# Mutating an antibody Fv against replication protein RepA

The target is replication protein RepA from Candidatus Aenigmatarchaeota archaeon.

Target sequence: MPETLEGFVSPRRLPSIGRRVSEIGKGDVRVRLLGTVIDRKDNVIVIDDGTGKINVTFEEPVNFDANRLVRVFGRAIPMEEGFEIQGEVIQDMKDLDLDLYRKVNELEKANV

Starting Fv, with heavy (HC) and light (LC) chains each numbered sequentially: VH: EVQLVESGGGLVQPGGSLRLSCAASEFTISNYYMSWVRQAPGKGLEWVSVIYRGGSTYYADSVKGRFTISRDNSKNTLYLQMNSLRAEDTGVYYCARIFAGRYLYWGQGTLVTVSS VL: DIQMTQSPSSLSASVGDRVTITCQASQDIDDFLNWYQQKPGKAPKLLIFDANYLKTGVPSRFSASGSGTDFTFTISSLQPEDIATYYCHQNLEMPNTFGQGTRLEIK

Modelled complex:
């Protein structure tokens, strides 16, 4: 069999790229972030991941307690200074093994 | 339920000015990206302008320098100031709320006619 | 600017027919493409986002596929209420451009 993709399932949406706030840059469109919620108002939260703080907006208001560890998937939007995220998915990461998470992310970057 | 209601359309002579309004309800306009999209009679949709949540504004080349998007957060209202109007600006003007590139909520539109 | 070209510009089909509309981008836009329906006299309505995700509440007869530059929108079994103009819309970069539209009529 040829090694072509002709019989492959239809192209899938490109996965998000794992980023720390300080790493978000020009060319990033879909990102995922892990950080602590430090503020919340209406449909906007602020996430702090130790490298920076970033506003994350959602389609509808979200109900996450402050100080929750969350993972956000969304679109990085360039601003005049820095970025903000239009969050599509938010996950409570209360039981996350942070060391393992960091190792998985480093391996994902190395395999690109 | 989220609603957007445009107003301020009408008949205006070339070179004239008009201000469109879009009243928003059930959400805080300053928390979202808001846009104007127009449609000439019998034609397709054309993006006109966007205001970002943070206040940055962007315009289509066809209107740049003549149109100004703005908002009044105390009235929860989006505006489009249209100056130096031309016949080709004739059409229905929609405001829309955007999220992640998705134009999810639209008003009913307001007709602008630029004619002698 | 990214140009979006739809085909066909118009079509007529019978109730129950499978309808296919295509959209071509002038450059690679990955899956940053949405499909809108505009019924006569109404504002547009989002049907499909990110190339192939059906918005909640949209009937399952609507579907879409594609990535890169070539995209397809399908109605599996045309219904009378599907009379509308359909637009593709790229949202990768500003200006976010619409296709010229495809007007769909029922025979």
């Amino acid at each position: 069999m040829p090694e072509t993709l002709e019989g492959f399932v239809s192209p899938r949406r490109l996965p998000s790229i794992g980023r720390r706030v300080s790493e978000i840059g020009k060319g990033d469109v879909r990102v995922r972030l892990l950080g602590t919620v430090i503020d919340r108002k209406d449909n906007v939260i602020v996430i702090d991941d130790g490298t920076g703080k970033i506003n994350v907006t959602f389609e509808e208001p979200v109900n996450f307690d402050a100080n929750r560890l969350v993972r956000v998937f969304g679109r990085a939007i360039p601003m005049e200074e820095g970025f903000e995220i239009q969050g599509e998915v938010i996950q409570d990461m209360k039981d996350l093994d942070l060391d393992l998470y960091r190792k998985v992310n480093e391996l994902e970057k190395a395999n690109v | 339920e989220v609603q957007l209601v445009e107003s301020g359309g009408g008949l205006v002579q070339p070179g004239g000015s008009l201000r469109l309004s879009c009243a928003a309800s059930e959400f805080t306009i300053s928390n979202y990206y808001m846009s104007w999209v127009r449609q000439a009679p019998g034609k397709g949709l054309e993006w006109v302008s966007v205001i970002y949540r943070g206040g940055s504004t962007y315009y289509a080349d066809s209107v740049k320098g003549r149109f100004t998007i703005s908002r009044d957060n105390s009235k929860n209202t989006l505006y489009l100031q249209m100056n130096s109007l031309r016949a080709e600006d004739t059409g229905v003007y929609y405001c829309a709320r955007i999220f992640a590139g998705r134009y999810l909520y639209w008003g009913q539109g307001t007709l602008v006619t630029v004619s002698s | 600017d990214i140009q979006m070209t739809q085909s066909p510009s118009s079509l007529s089909a019978s109730v129950g027919d499978r309808v296919t509309i295509t959209c071509q981008a002038s450059q690679d836009i990955d899956d940053f493409l949405n499909w809108y329906q505009q019924k006569p006299g109404k504002a547009p309505k989002l049907l499909i986002f990110d190339a192939n995700y059906l918005k909640t509440g949209v009937p399952s007869r609507f579907s879409a596929s594609g990535s890169g530059t070539d995209f397809t929108f399908t109605i599996s079994s045309l219904q009378p209420e599907d009379i509308a103009t359909y637009y593709c819309h790229q949202n990768l970069e500003m200006p976010n451009t619409f296709g010229q539209g495809t007007r769909l009529e029922i025979k």

Every complex described here is a computed model, and every outcome is a prediction rather than a measurement.

## Trial 1: HC F99V/Y105E

In CDR-H3, HC Phe99 lies against target Thr57, Phe58, Glu59, Gln86 and Gly87, while HC Tyr105 grazes target Glu59 and Glu60. What happens with valine and glutamate in their places?

Result: Predicted binding is far weaker, and the starting design remains the incumbent, the best so far. No reliable pose emerges. Valine may underfill the ring's space, and glutamate may repel the target's acids, but the effects cannot be separated.

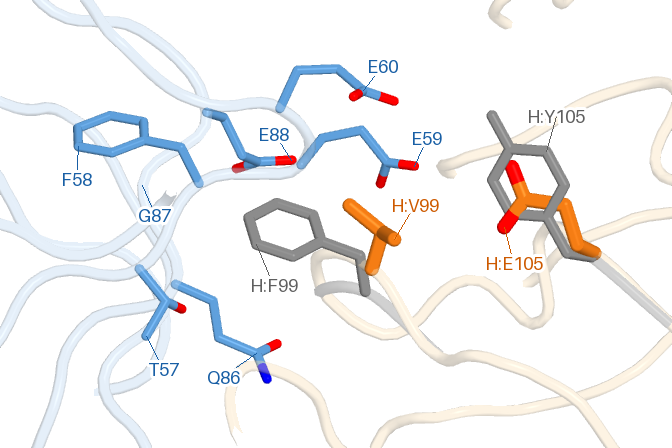
HC F99V/Y105E overlaid on the earlier pose, with old side chains gray, new ones orange, and target residues, including Phe58, Glu59 and Glu60, blue. Dashes in these pictures mark polar contacts in a single prediction; the text goes by what most predictions agree on, which may be fewer bonds.

## Trial 2: HC Y32P/Y52G

HC Tyr32 touches target Asn43 and hydrogen-bonds to the target's Glu59 backbone; HC Tyr52 rests on target Ile77. How do proline and glycine compare?

Result: The pair is strongly disfavored by the calculation, which cannot place the binder with confidence. Losing both rings probably removes useful packing, and either replacement could also disturb its loop.

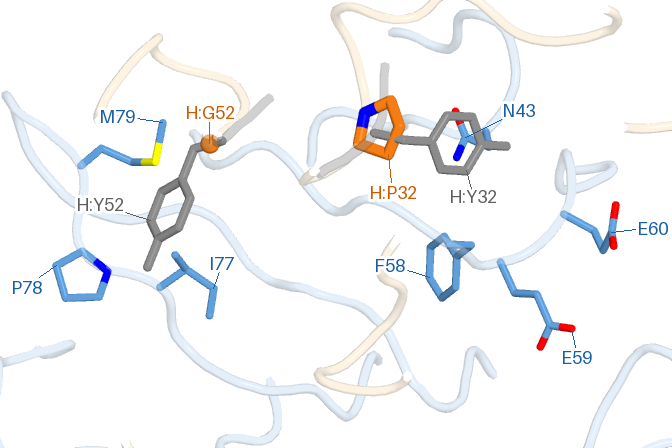
HC Y32P/Y52G with target Asn43, Glu59 and Ile77.

## Trial 3: HC R102G

HC Arg102, in CDR-H3, forms a salt bridge with target Glu88. What follows from removing its side chain?

Result: This mutation alone is predicted to diminish binding greatly, and the pose becomes uncertain. The charge pair is probably important, although glycine may also loosen the loop.

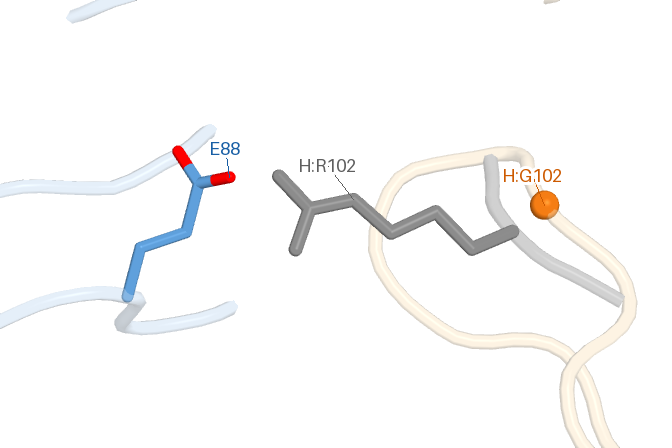
HC R102G overlaid on the earlier pose beside target Glu88.

## Trial 4: LC D31E/D50S

LC Asp31 and Asp50 both form salt bridges with target Arg30, though the latter also sits near the like-charged target Glu88. What if one acid is lengthened and the other becomes serine?

Result: Predicted binding is weaker. LC Glu31 only brushes target Pro15, and LC Ser50 makes no lasting contact. Among other shifts, HC Arg97 loses its salt bridge to target Glu59. Giving up both bridges to target Arg30 likely outweighs any relief from repulsion.

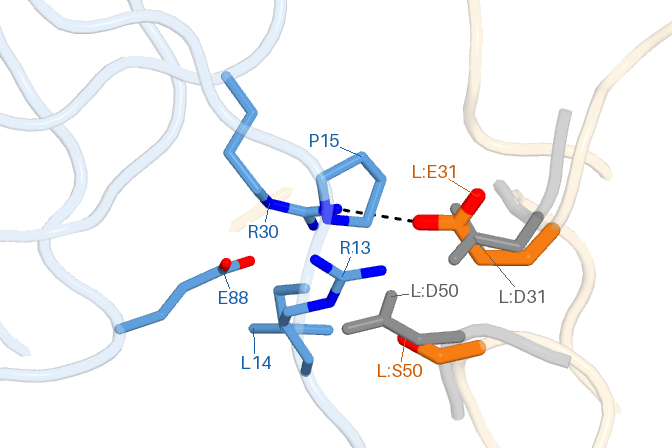
LC D31E/D50S with target Pro15, Arg30 and Glu88.

## Trial 5: HC T28Y/LC D30I

HC Thr28 skims target Asp42, and LC Asp30 leans on target Leu14. How do tyrosine and isoleucine fare here?

Result: Predicted binding is about the same, so the incumbent stays. HC Tyr28 still hardly reaches the target. LC Ile30 contacts target Arg12 and Leu14, and its loop neighbors also engage that leucine, yet the extra contacts bring no clear benefit.

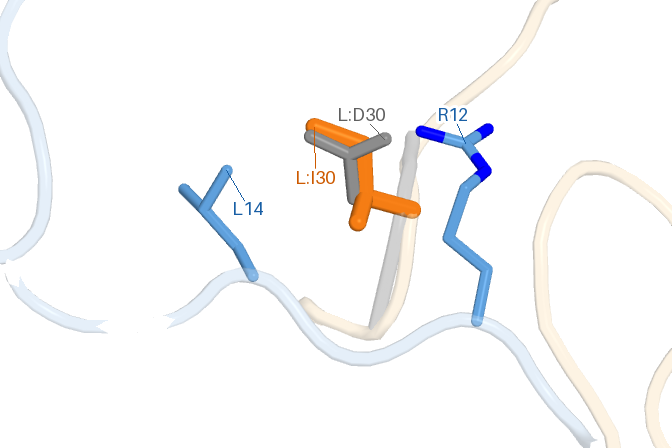
LC D30I with target Arg12 and Leu14.

## Trial 6: HC Y52T/F99L

HC Tyr52 covers target Ile77, and HC Phe99 spans the target surface around Phe58 and Gln86. What is the effect of threonine and leucine?

Result: The calculation heavily disfavors the pair and yields no dependable pose. Leucine is hydrophobic but may not substitute for a flat ring; the lost tyrosine could equally be responsible.

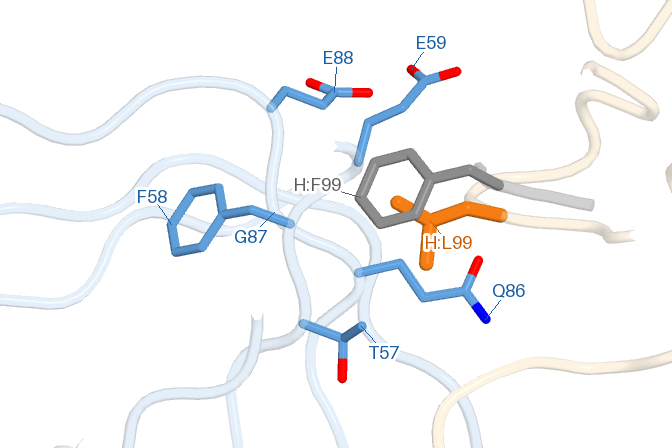
HC F99L with target Thr57, Phe58, Glu59 and Gln86.

## Trial 7: HC Y32N/LC D50E

HC Tyr32 contacts target Asn43 and the Glu59 backbone, while LC Asp50 pairs with target Arg30. What do asparagine and glutamate change?

Result: They are predicted to diminish binding. HC Asn32 hydrogen-bonds to target Asn43 but drops the backbone bond. LC Glu50 bridges target Arg12 and Arg30, still near Glu88. HC Arg97 loses its salt bridges to target Glu59 and Glu60, and LC Asn91 a hydrogen bond to target Arg75. These losses may outweigh the new contacts.

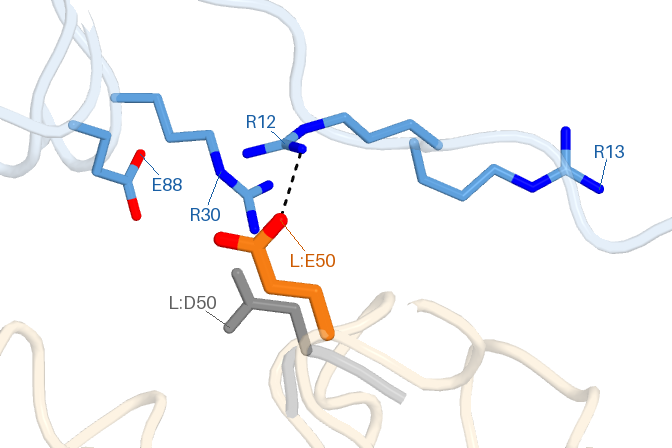
LC D50E with target Arg12, Arg30 and Glu88.

## Trial 8: HC N31Y/F99L

HC Asn31 hydrogen-bonds to target Asp42 and, through its own backbone, to target Asn43. What if it becomes tyrosine while HC Phe99, over target Phe58 and Gln86, becomes leucine?

Result: Predicted binding is much weaker, with no trustworthy pose. Each aliphatic replacement of HC Phe99 has now fared badly, which suggests a preference for a ring, although each came with another mutation.

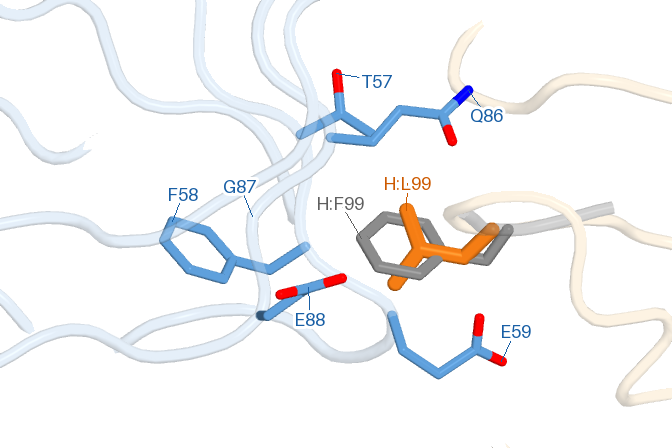
HC F99L beside target Phe58, Glu59, Gln86 and Gly87.

## Trial 9: LC F32W

LC Phe32, in CDR-L1, nestles against target Val29, Arg30 and Arg75. How does the larger tryptophan compare?

Result: It is disfavored by the calculation. Tryptophan touches the same residues, and HC Tyr52 gains contact with target Met79, so the contacts do not explain the decline.

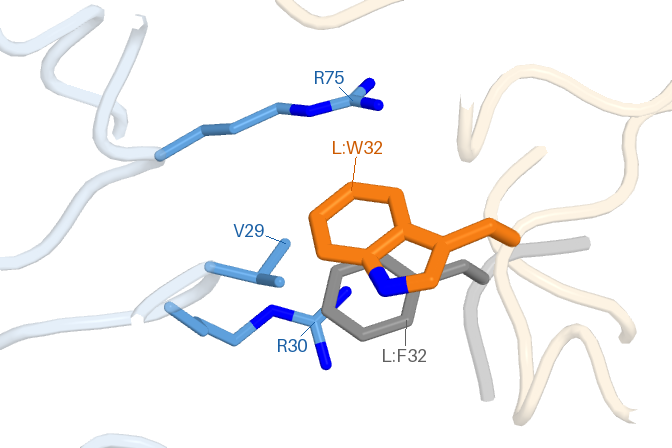
LC F32W with target Val29, Arg30 and Arg75.

## Trial 10: HC G54D

HC Gly54, in CDR-H2, makes only glancing contact with target Met79. What does an aspartate do here?

Result: It is predicted to boost binding, and this variant becomes the incumbent. HC Asp54 lies against target Met79 and hydrogen-bonds to the Glu80 backbone. HC Tyr52 and Arg53 add packing on target Met79 and Glu84 respectively, and LC Asp50 gains a salt bridge to target Arg75. A side chain probably helps by reaching a target loop that glycine scarcely engages.

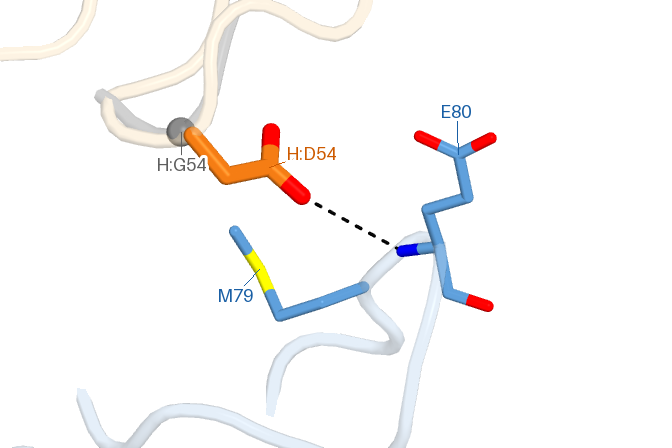
HC G54D with target Met79 and Glu80.

## Trial 11: HC F99H/G101F

HC Phe99 covers target Thr57 through Glu59, Gln86 and Gly87, while HC Gly101 just skirts target Arg75 and Gln86. What comes of histidine and phenylalanine?

Result: Predicted binding is stronger, and both mutations join the incumbent. HC His99 retains much of the packing and hydrogen-bonds to target Gln86 and the Gly87 backbone. HC Phe101 settles against target Arg75 and Ile77. Other bonds to that arginine rearrange, and HC Tyr105 gains a hydrogen bond to target Glu60. A polar ring plausibly suits the first site and added bulk the second, but neither is tested alone.

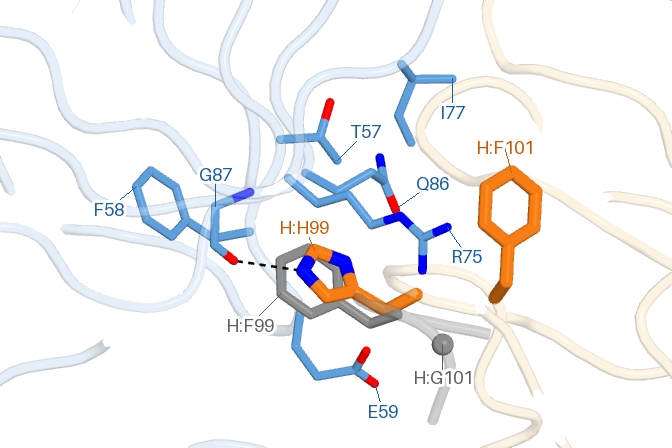
HC F99H/G101F with target Phe58, Arg75, Ile77, Gln86 and Gly87.

## Trial 12: LC N52D

LC Asn52, in CDR-L2, has no persistent contact with the target. Does a negative charge here make a difference?

Result: Predicted binding is essentially unchanged, and the mutation is not kept. Aspartate also finds no steady partner, probably because this position lies outside the interface.

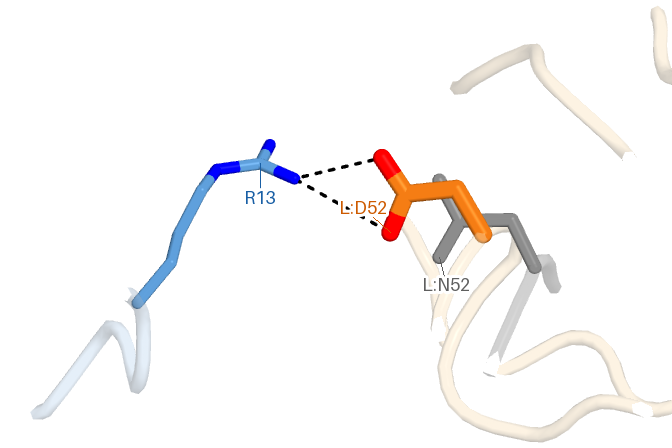
LC N52D with target Arg13.

## Trial 13: HC D54E/LC L92T

In the current incumbent, HC Asp54 rests on target Met79, and the LC Leu92 backbone hydrogen-bonds to target Arg75. What happens with glutamate and threonine?

Result: The calculation shows no clear preference, so the incumbent stands. Both contacts persist. Either acid can apparently lie against the methionine, and a backbone bond need not depend on the side chain.

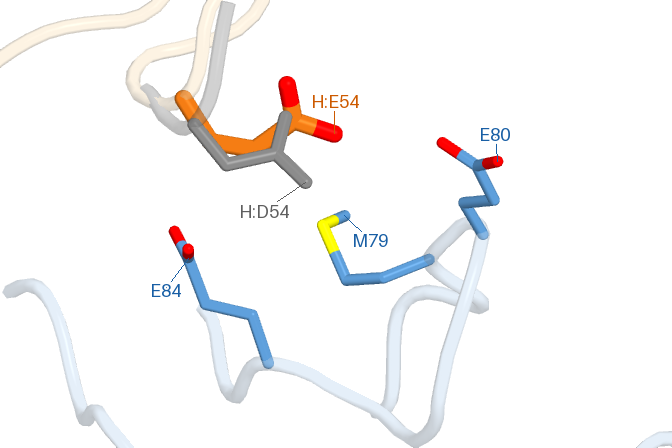
HC D54E with target Met79, Glu80 and Glu84.

## Trial 14: HC Y33F/A100E

HC Tyr33 touches target Ile77 and Gln86 and hydrogen-bonds to target Glu84; the HC Ala100 backbone bonds to target Gln86. What if the tyrosine loses its hydroxyl and the alanine becomes glutamate?

Result: The pair is favored by the calculation and carried forward. HC Phe33 trades the hydrogen bond for contact with target Met79. HC Glu100 packs against target Arg75 and Gln86 and bonds to both through its backbone, despite lying near target Glu88. HC Asp54 regains its bond to the target's Glu80 backbone, while HC His99 loses its bond to target Gln86. Improved packing may explain the gain, though neither mutation can take sole credit.

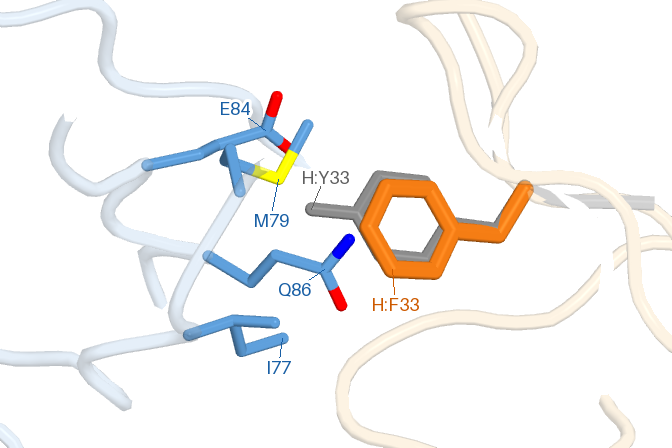
HC Y33F with target Ile77, Met79, Glu84 and Gln86.

## Trial 15: HC F33Y/R53K

HC Phe33 sits on target Ile77, Met79 and Gln86. HC Arg53 stretches along target Val44, Thr57 and Glu84, forming a salt bridge with the last. How do tyrosine and lysine fare?

Result: Predicted binding is far weaker. HC Tyr33 bonds to target Glu84 again but leaves Met79. HC Lys53 keeps the salt bridge and hydrogen-bonds to target Thr57, yet loses arginine's packing. Since earlier incumbents tolerate the tyrosine, lysine is suspect: charge alone may not replace the broad guanidinium group. Both mutations could contribute.

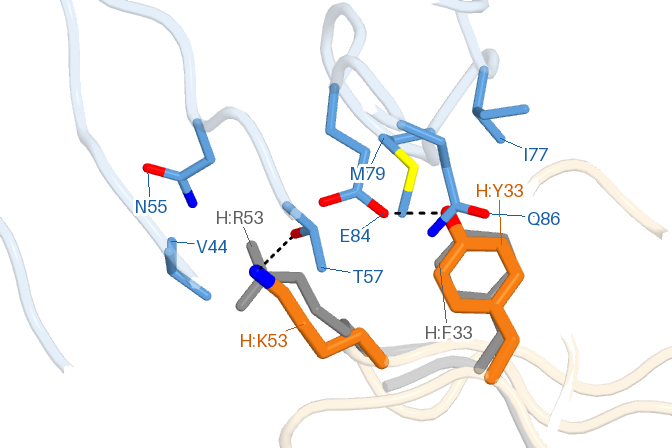
HC F33Y/R53K with target Val44, Thr57, Met79 and Glu84.

## Trial 16: HC F33G

What happens when HC Phe33, the CDR-H1 ring against target Ile77, Met79 and Gln86, becomes glycine?

Result: The mutation is predicted to diminish binding sharply. Glycine holds no stable contact, and HC Glu100 loses its backbone bond to target Arg75 and its packing on target Gln86. The ring likely both covers a hydrophobic patch and supports CDR-H3.

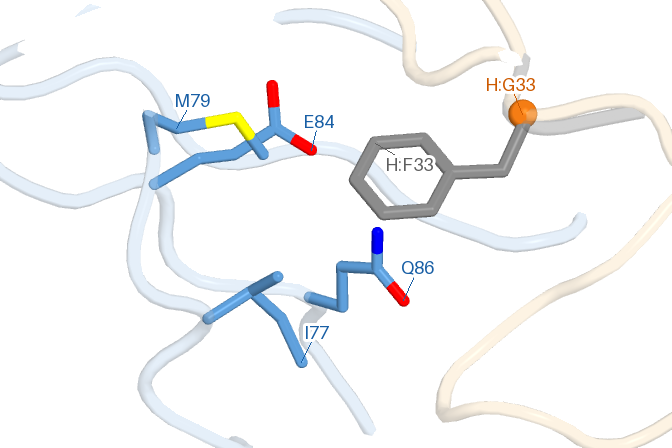
HC F33G with target Ile77, Met79 and Gln86.

## Trial 17: HC E100V/L104S

HC Glu100 engages target Arg75 and Gln86 close to Glu88, and HC Leu104 leans on target Glu59. What do valine and serine change?

Result: Predicted binding stays about level, and the incumbent is retained. HC Val100 touches target Arg75, Gln86 and Glu88, keeping a backbone bond only to the glutamine. HC Ser104 hydrogen-bonds to target Glu59. The charge at HC 100 therefore seems dispensable, though the mutations could offset each other.

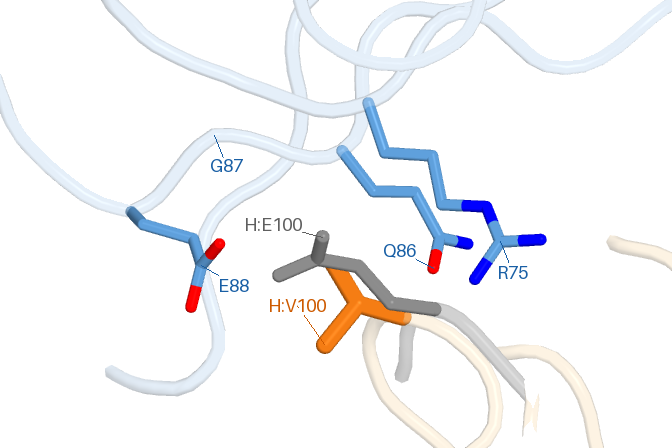
HC E100V with target Arg75, Gln86 and Glu88.

## Final design: HC Y33F/G54D/F99H/A100E/G101F

The best design is the incumbent from trial 14, which includes the mutations from trials 10 and 11. Its predicted binding is far stronger than that of the starting design, and its interface is modeled with confidence.

Final sequence: VH: EVQLVESGGGLVQPGGSLRLSCAASEFTISNYFMSWVRQAPGKGLEWVSVIYRDGSTYYADSVKGRFTISRDNSKNTLYLQMNSLRAEDTGVYYCARIHEFRYLYWGQGTLVTVSS VL: DIQMTQSPSSLSASVGDRVTITCQASQDIDDFLNWYQQKPGKAPKLLIFDANYLKTGVPSRFSASGSGTDFTFTISSLQPEDIATYYCHQNLEMPNTFGQGTRLEIK

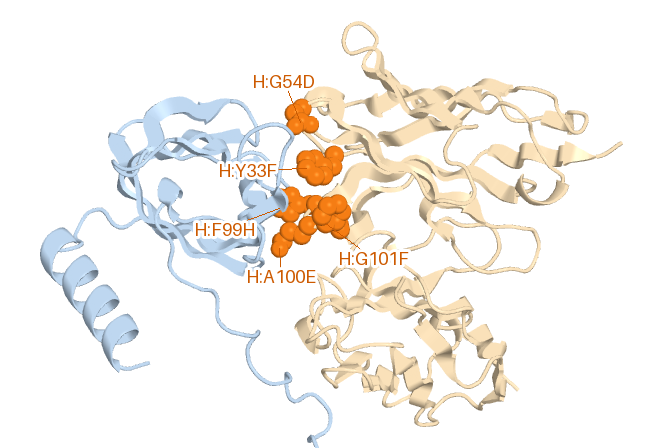
The final complex, with the target pale blue, the binder pale orange, and side chains that differ from the start as orange spheres.

## What does RepA want from a binder?

The predictions favor aromatic cover over target Ile77 and its neighbors Met79 and Arg75, supplied by HC Phe33, Tyr52 and Phe101. They also favor a side chain at HC 54 that reaches target Met79, with either acid serving. A ring appears preferred at HC 99, where histidine also bonds to the target's Gly87 backbone.

The favored designs match charges around this core: HC Arg53 with target Glu84, HC Arg97 with target Glu60, HC Arg102 with target Glu88, and LC Asp31 and Asp50 with target Arg30. HC 100 and LC 92, which hydrogen-bond through their backbones, seem more tolerant of substitution.

The clearest things to avoid are glycine at HC 33 or 102 and tryptophan at LC 32, each disfavored alone. Paired mutations also caution against aliphatic residues at HC 99, lysine at HC 53, removing the rings at HC 32 or 52, and altering the LC acids that meet target Arg30.